Student: The target is TrbB, the type-F conjugative transfer system pilin assembly thiol-disulfide isomerase from Vibrio.

Target sequence: MLIRTLTLLFLLSPFATVQAAPNDDYAMVFFFRSDCPYCHRFAPKLKRVTHRQQLQTYAFSLDGQAVPHYPVPIPATPAVSQMFFDNPRNITVPATFLINVNSQKFVRVSIGDVSEVQLETSIRHILSDADTLEAIR

Starting minibinder: QSTSAPFRSLIQLLKDSLRKNGKKMSEESKARTRKTIKILEKDFEKEKRRVVREARAAGMSLAAAEALANR

A model of the two together, with the target as the first chain:
């Protein structure tokens, strides 16, 4: 009799659960310039990390031109740039933010050509930090 | 399936947020989201008009220029 009860508990194992992507509420925002060598080195790292983290990325080009892996960027207008930067005339690129889609609040993830490990560690930390997620609710 | 317009995708994502989550969103969050949508829609229409004007100046038909702008 005890063996049958244990078998039912085993069938409820989390192994049968496919982990749902958390990304419906969050997205990455990426600012770059096409003539920026650091942006060219950073872009493939960002693409790999956001693919692994199942995060959509909205890429904004300050000069309207593409970089590798982001062939169709959104032109970064002053109106959009002012949402993320205090001085839209002096933006350090590459820059990334994690935004809550339901509030438009965000946290800065990276500035400059950080390593792929540092980038992924920062994203995973933010997504697991309840205080940070509450602050951008 | 093929390359989508990221502009259109972002605008649709924000509109879907209001439709799906609006009852649970604060009034501040809804207002911020609507303002962001308006900014993006204005910028998108401006970008589409620019693409059409440049394509027409290069000799494309109106239909081809509009298809290019919506790619």
């Amino acid at each position: 009799m005890l063996i049958r009860t244990l078998t039912l508990l085993f069938l409820l194992s989390p192994f049968a659960t496919v982990q749902a992507a958390p990304n419906d509420d969050y997205a990455m925002v990426f600012f770059f310039r096409s003539d920026c060598p650091y942006c060219h080195r950073f872009a493939p790292k960002l693409k790999r990390v956001t693919h692994r983290q199942q995060l959509q990325t909205y890429a904004f080009s300050l000069d309207g031109q593409a970089v590798p892996h982001y062939p169709v960027p959104i032109p970064a207008t002053p109106a959009v740039s002012q949402m993320f930067f205090d001085n839209p005339r002096n933006i350090t690129v590459p820059a990334t933010f994690l935004i809550n889609v339901n509030s438009q609040k965000f946290v800065r993830v990276s500035i400059g050509d950080v390593s792929e490990v540092q980038l992924e560690t920062s994203i995973r930390h933010i997504l697991s930090d309840a205080d940070t997620l509450e602050a951008i609710r | 399936q093929s390359t989508s317009a990221p502009f259109r995708s972002l605008i649709q994502l924000l509109k879907d947020s209001l439709r799906k989550n609006g009852k649970k969103m604060s009034e501040e969050s809804k207002a911020r989201t609507r303002k962001t949508i308006k900014i993006l829609e204005k910028d998108f229409e401006k970008e589409k008009r620019r693409v059409v004007r440049e394509a027409r100046a290069a000799g494309m038909s109106l239909a081809a220029a509009e298809a290019l702008a919506n790619r």

All structures and binding effects discussed here are computed, not measured.

How does the binder replacement N21→E look for binding?

Tutor: Poor; predicted binding deteriorates sharply. N21, on the binder's first helix, hydrogen-bonds to N102 in a target loop, and the mutant has no reliable bound pose. Glutamate adds a charge and cannot donate a hydrogen bond, either of which may disturb this pairing.

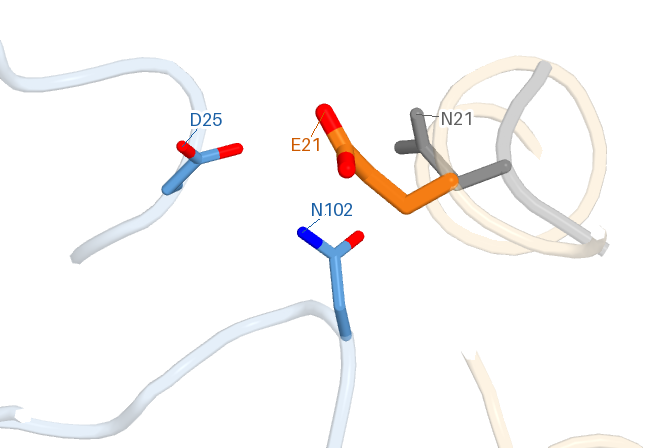
N21→E is laid onto the parent's pose near target D25 and N102, with the old side chain gray, the new one orange and target residues blue. In every panel, a dashed line is a polar contact in that particular model; only those that persist from model to model count as bonds in the text.

Student: Does the S9→M/L10→I mutant bind more tightly than the parent sequence?

Tutor: No; modelled binding is far weaker. On the first helix, L10 rests against target Y58, a strand residue that S9 only grazes. The mutant cannot be placed with confidence, and neither replacement can be blamed separately.

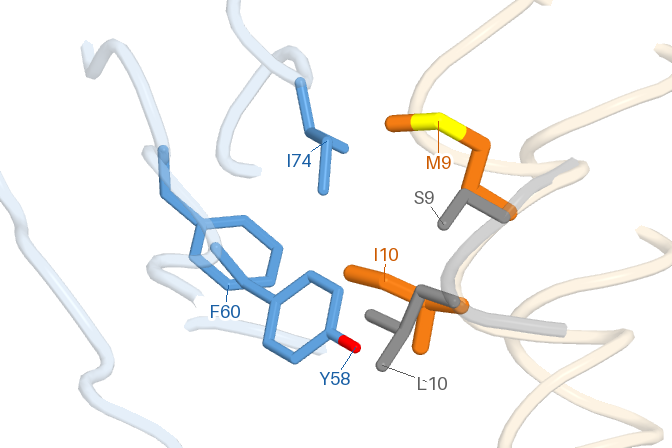
S9→M/L10→I is shown with target Y58, F60 and I74.

Student: Might L13→Y be expected to bind more poorly?

Tutor: Yes, much poorer binding is expected. L13, on the first helix, lies against target Y58 and V101. Tyrosine keeps both and hydrogen-bonds to the backbone of target D24, while binder T3 loses target V72. Perhaps the larger, more polar ring fits this hydrophobic patch badly despite the added bond.

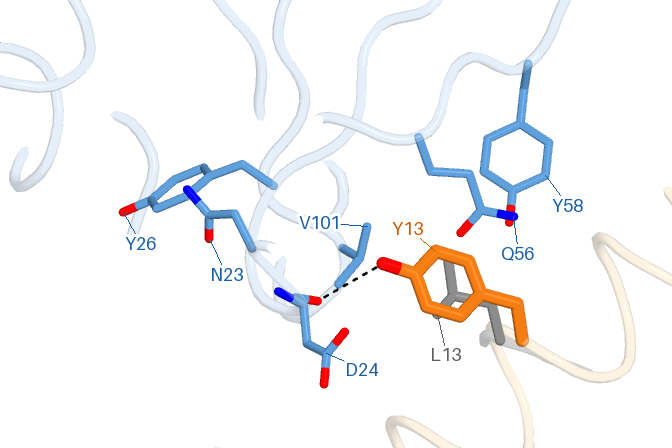
L13→Y is shown with target D24, Y58 and V101.

Student: How would you characterise the impact of R32→K on the bound state?

Tutor: Its predicted stability is about the same. R32, on the second helix, hydrogen-bonds to the backbone of target S103 and touches Q104 and K105. Lysine keeps only Q104; elsewhere, binder S29 loses target S103 and binder I39 gains target M83. Arginine's extra contacts seem dispensable, but the parent sequence stays.

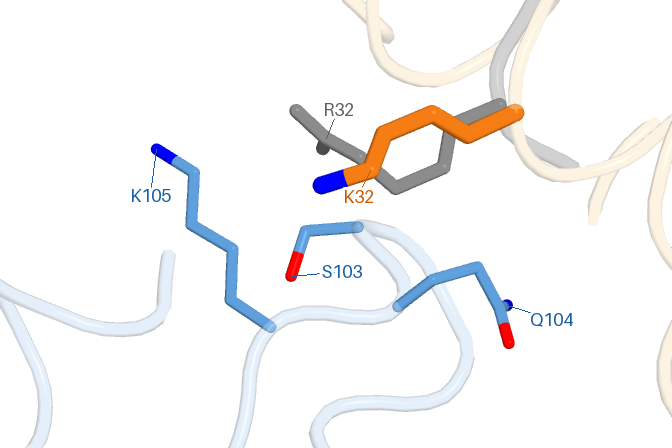
R32→K is shown with target S103, Q104 and K105.

Student: How does F7→A/L10→R look?

Tutor: Poor, with a large predicted loss of binding. In the parent's first helix, F7 covers target I74 and P75, and L10 meets target Y58. No convincing complex emerges for the mutant. Removing a ring or putting a charge on this nonpolar surface could each be responsible.

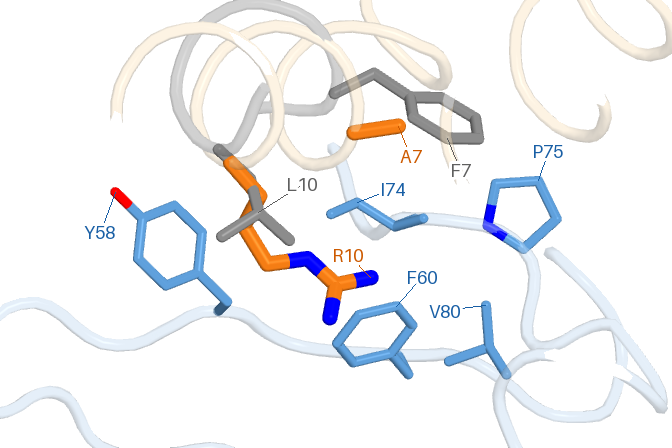
F7→A/L10→R is laid onto the parent's pose near target Y58, F60, I74 and P75.

Student: Does L14→V/R32→H bind more tightly than the parent sequence?

Tutor: No, it is predicted to bind far more weakly. L14, on the first helix, just reaches target V101 and Q104, while R32 engages target S103 through K105. Both new side chains are shorter and may fall short, but without a dependable pose or separate mutants, the cause stays open.

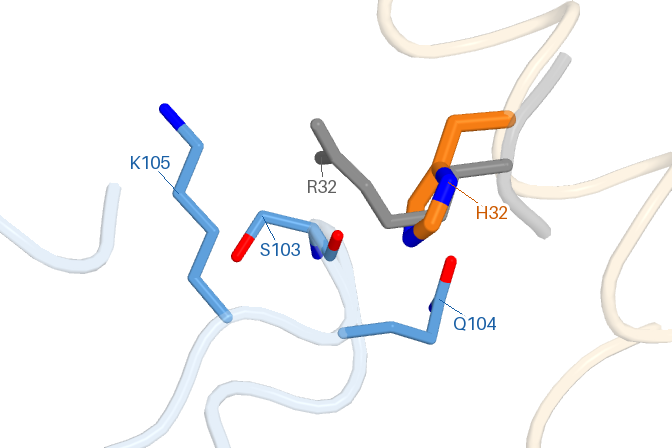
R32→H is shown with target S103, Q104 and K105.

Student: Might S9→D/T33→V bind more poorly?

Tutor: No; expected binding is similar. Aspartate, like serine, only brushes target Y58. On the second helix, T33 skims target V101, N102 and Q104, whereas valine settles against N102. Binder T36 gains packing and a hydrogen bond with target Q104, and binder S29 loses target S103. With no net benefit, the pair is not kept.

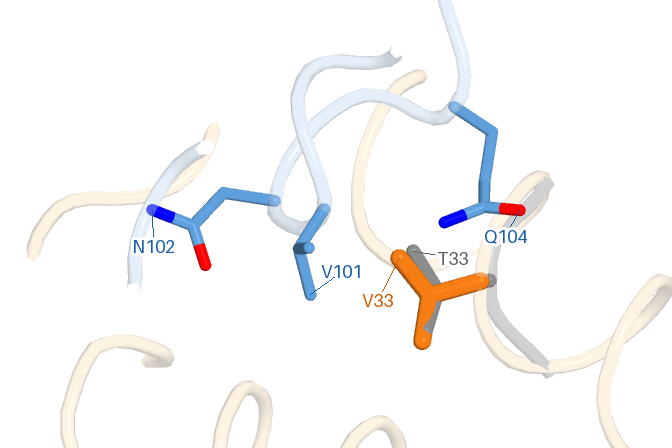
T33→V is shown with target V101, N102 and Q104.

Student: What does L10→W do to the bound state?

Tutor: It is strongly destabilised in the prediction. Tryptophan lies against target Y58 just as leucine does, so the contacts do not explain the loss. The indole may simply be too bulky here.

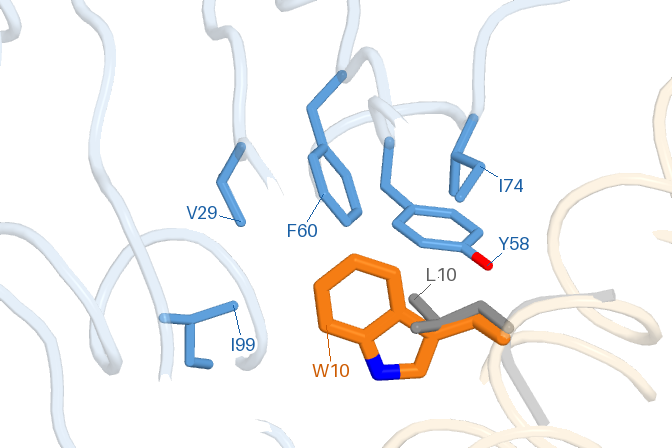
L10→W is shown with target Y58, F60 and I74.

Student: How does T33→Y look for binding?

Tutor: Poor; computed binding falls steeply, and the pose becomes uncertain. Threonine sits beside target V101, N102 and Q104, where the similarly sized valine is tolerated. That suggests room for a small side chain but not for tyrosine's ring.

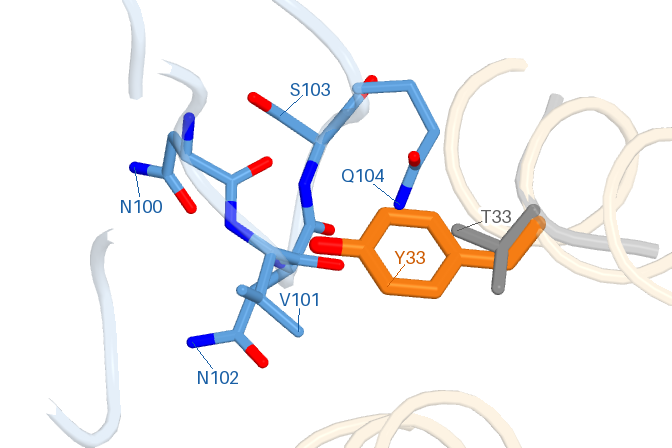
T33→Y is laid onto the parent's pose near target V101, N102 and Q104.

Student: Does D43→L bind more tightly than the parent sequence?

Tutor: No; predicted binding is much weaker. D43, on the second helix, touches target T77 and hydrogen-bonds to it. Leucine preserves the touch but cannot make the bond, and binder S29 also loses target S103. The threonine probably needs a polar partner.

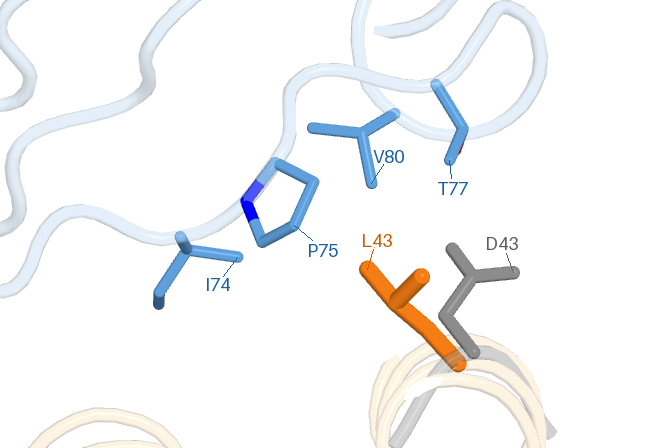
D43→L is shown with target P75, T77 and V80.

Student: Might S9→D alone be expected to weaken binding?

Tutor: No; predicted binding is about level. Either side chain makes only glancing contact with target Y58, which may be why the charge is tolerated. Binder T3 loses target V72 at no evident cost, and the parent sequence is still the starting one.

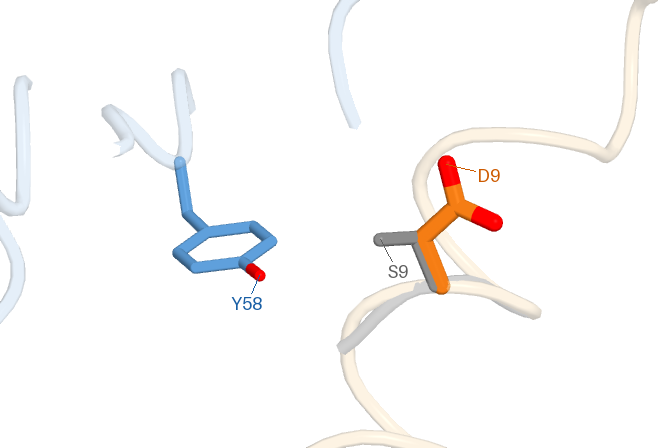
S9→D is shown with target Y58.

Student: How would you characterise the impact of E47→Y?

Tutor: The modelled bound state is stabilised. E47, on the second helix, hardly reaches target P75, whereas tyrosine packs against it. Aromatic faces pair well with proline rings, a plausible source of the gain. Binder L10 also picks up target F60 and I74, and binder N21 fits closer to target N102, though binder T3 and P6 lose target V72 and I74 respectively. This mutant becomes the parent sequence.

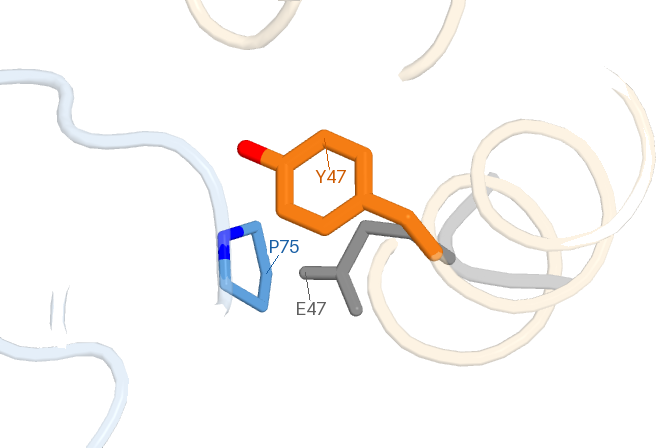
E47→Y is shown with target P75.

Student: How does R32→K look on this new parent?

Tutor: Unremarkable, with predicted binding essentially unchanged. The hydrogen bond moves from the backbone of target S103 to that of Q104, and packing against Q104 remains. Lysine gives up contact with target K105 but also avoids arginine's close approach to that positive charge, so the effects may cancel. R32 stays.

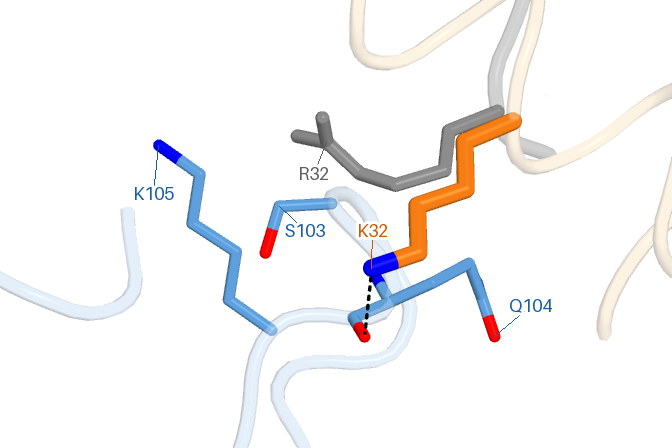
R32→K is shown with target S103, Q104 and K105.

Student: Does L40→P bind more tightly than the parent sequence?

Tutor: No; it is computed to bind far more weakly, with no trustworthy pose. L40 has only marginal contact with target V80, but it lies within the second helix. Proline breaks helical hydrogen bonding, so it probably distorts the segment carrying binder D43 and Y47.

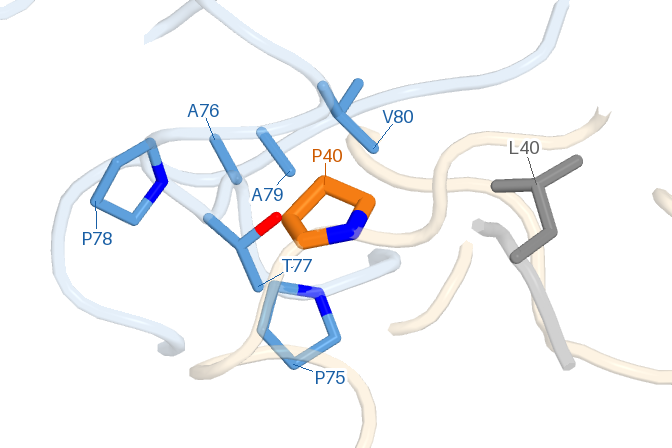
L40→P is laid onto the parent's pose near target T77, A79 and V80.

Student: Might T33→V by itself bind more poorly?

Tutor: No; similar binding is expected. Valine again turns a light touch into packing against target N102, and binder T36 again meets and hydrogen-bonds to target Q104. Binder I39 shifts from target M83 to A79. These rearrangements bring no clear advantage, so the parent sequence stands.

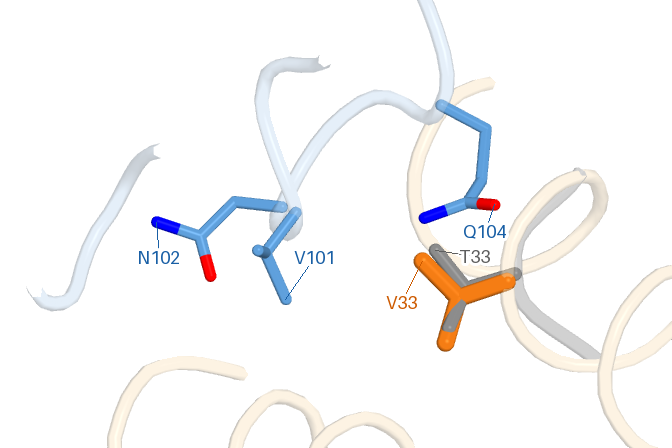
T33→V is shown with target V101, N102 and Q104.

Student: What is the impact of L14→F/T33→V on the bound state?

Tutor: It is predicted to be stabilised. Phenylalanine presses against target V101 and Q104, which leucine scarcely reaches. Binder V33 and T36 also engage Q104, the latter with a hydrogen bond, while binder R32 and I39 lose their packing with target K105 and M83 respectively. Since T33→V alone is neutral, the gain likely comes from F14 filling spare space, possibly helped by valine. Both replacements are carried forward.

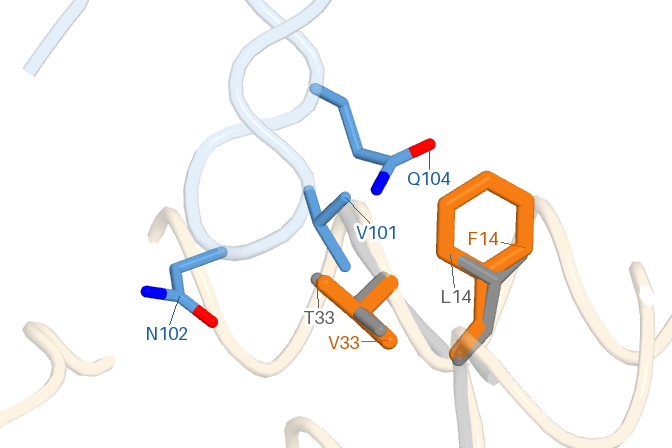
L14→F/T33→V is shown with target V101, N102 and Q104.

Student: How does P6→N look for binding?

Tutor: Promising: predicted binding improves. P6, early in the first helix, leans on V72 in a target loop. Asparagine hydrogen-bonds to that residue's backbone and touches target I74. Binder T3 gains hydrogen bonds to the backbone of target V72 and P73, and binder S9 closes on target Y58, although binder L10 loses I74. The loop's backbone seems to welcome a hydrogen-bond donor, which proline lacks. N6 joins the parent sequence.

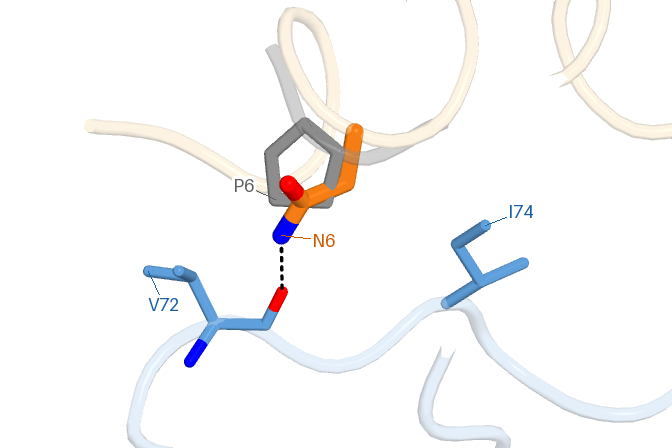
P6→N is shown with target V72 and I74.

Student: Does S17→L bind more tightly than that parent?

Tutor: No; modelled binding is far weaker. S17, on the first helix, hydrogen-bonds to target N102, and leucine trades that bond for packing against V101 and N102. Binder S9 loses its hydrogen bond and packing with target Y58, and binder N21 its packing with N102. The extra bulk may displace the helix as well as remove a polar partner.

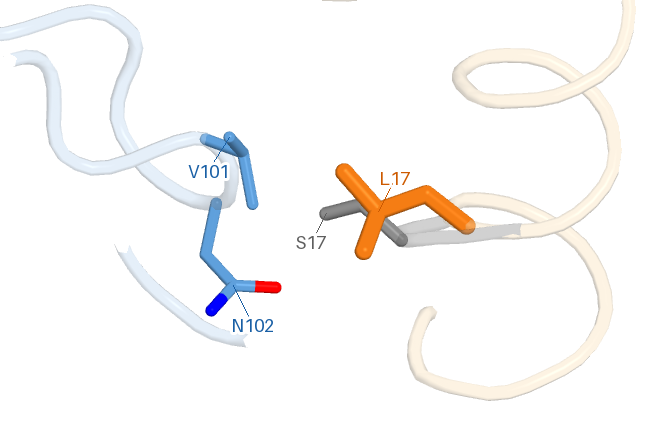
S17→L is shown with target V101 and N102.

Student: Which design comes out best overall?

Tutor: The one carrying P6→N/L14→F/T33→V/E47→Y, which is predicted to bind far better than the start and has a confidently modelled interface.

Final sequence: QSTSANFRSLIQLFKDSLRKNGKKMSEESKARVRKTIKILEKDFEKYKRRVVREARAAGMSLAAAEALANR

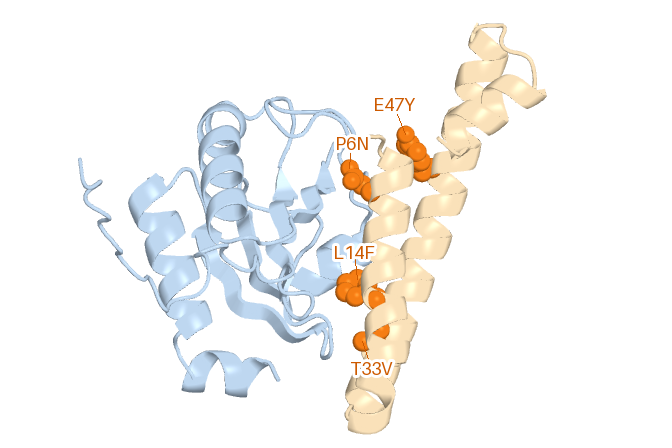
The whole final complex is shown with the target pale blue, the binder pale orange and side chains that differ from the start as orange spheres.

Student: What does this target want from a binder?

Tutor: The predictions favor two intact helices with well-sized hydrophobic side chains. Binder F7 and Y47 set aromatic rings against target P75, and binder F14 fills the space by target V101 and Q104. Leucine suits binder positions 10 and 13, beside target Y58.

They also favor polar partners for the target's loops: binder T3 and N6 for the backbone around V72, binder S17 and N21 for N102, and binder D43 for T77. There is some freedom elsewhere in the binder, with serine or aspartate at 9, arginine or lysine at 32, and threonine or valine at 33.

The replacements they disfavor are tryptophan at 10, tyrosine at 13 or 33, leucine in place of the hydrogen-bonding residues at 17 or 43, glutamate at 21, and proline at 40 within the second helix.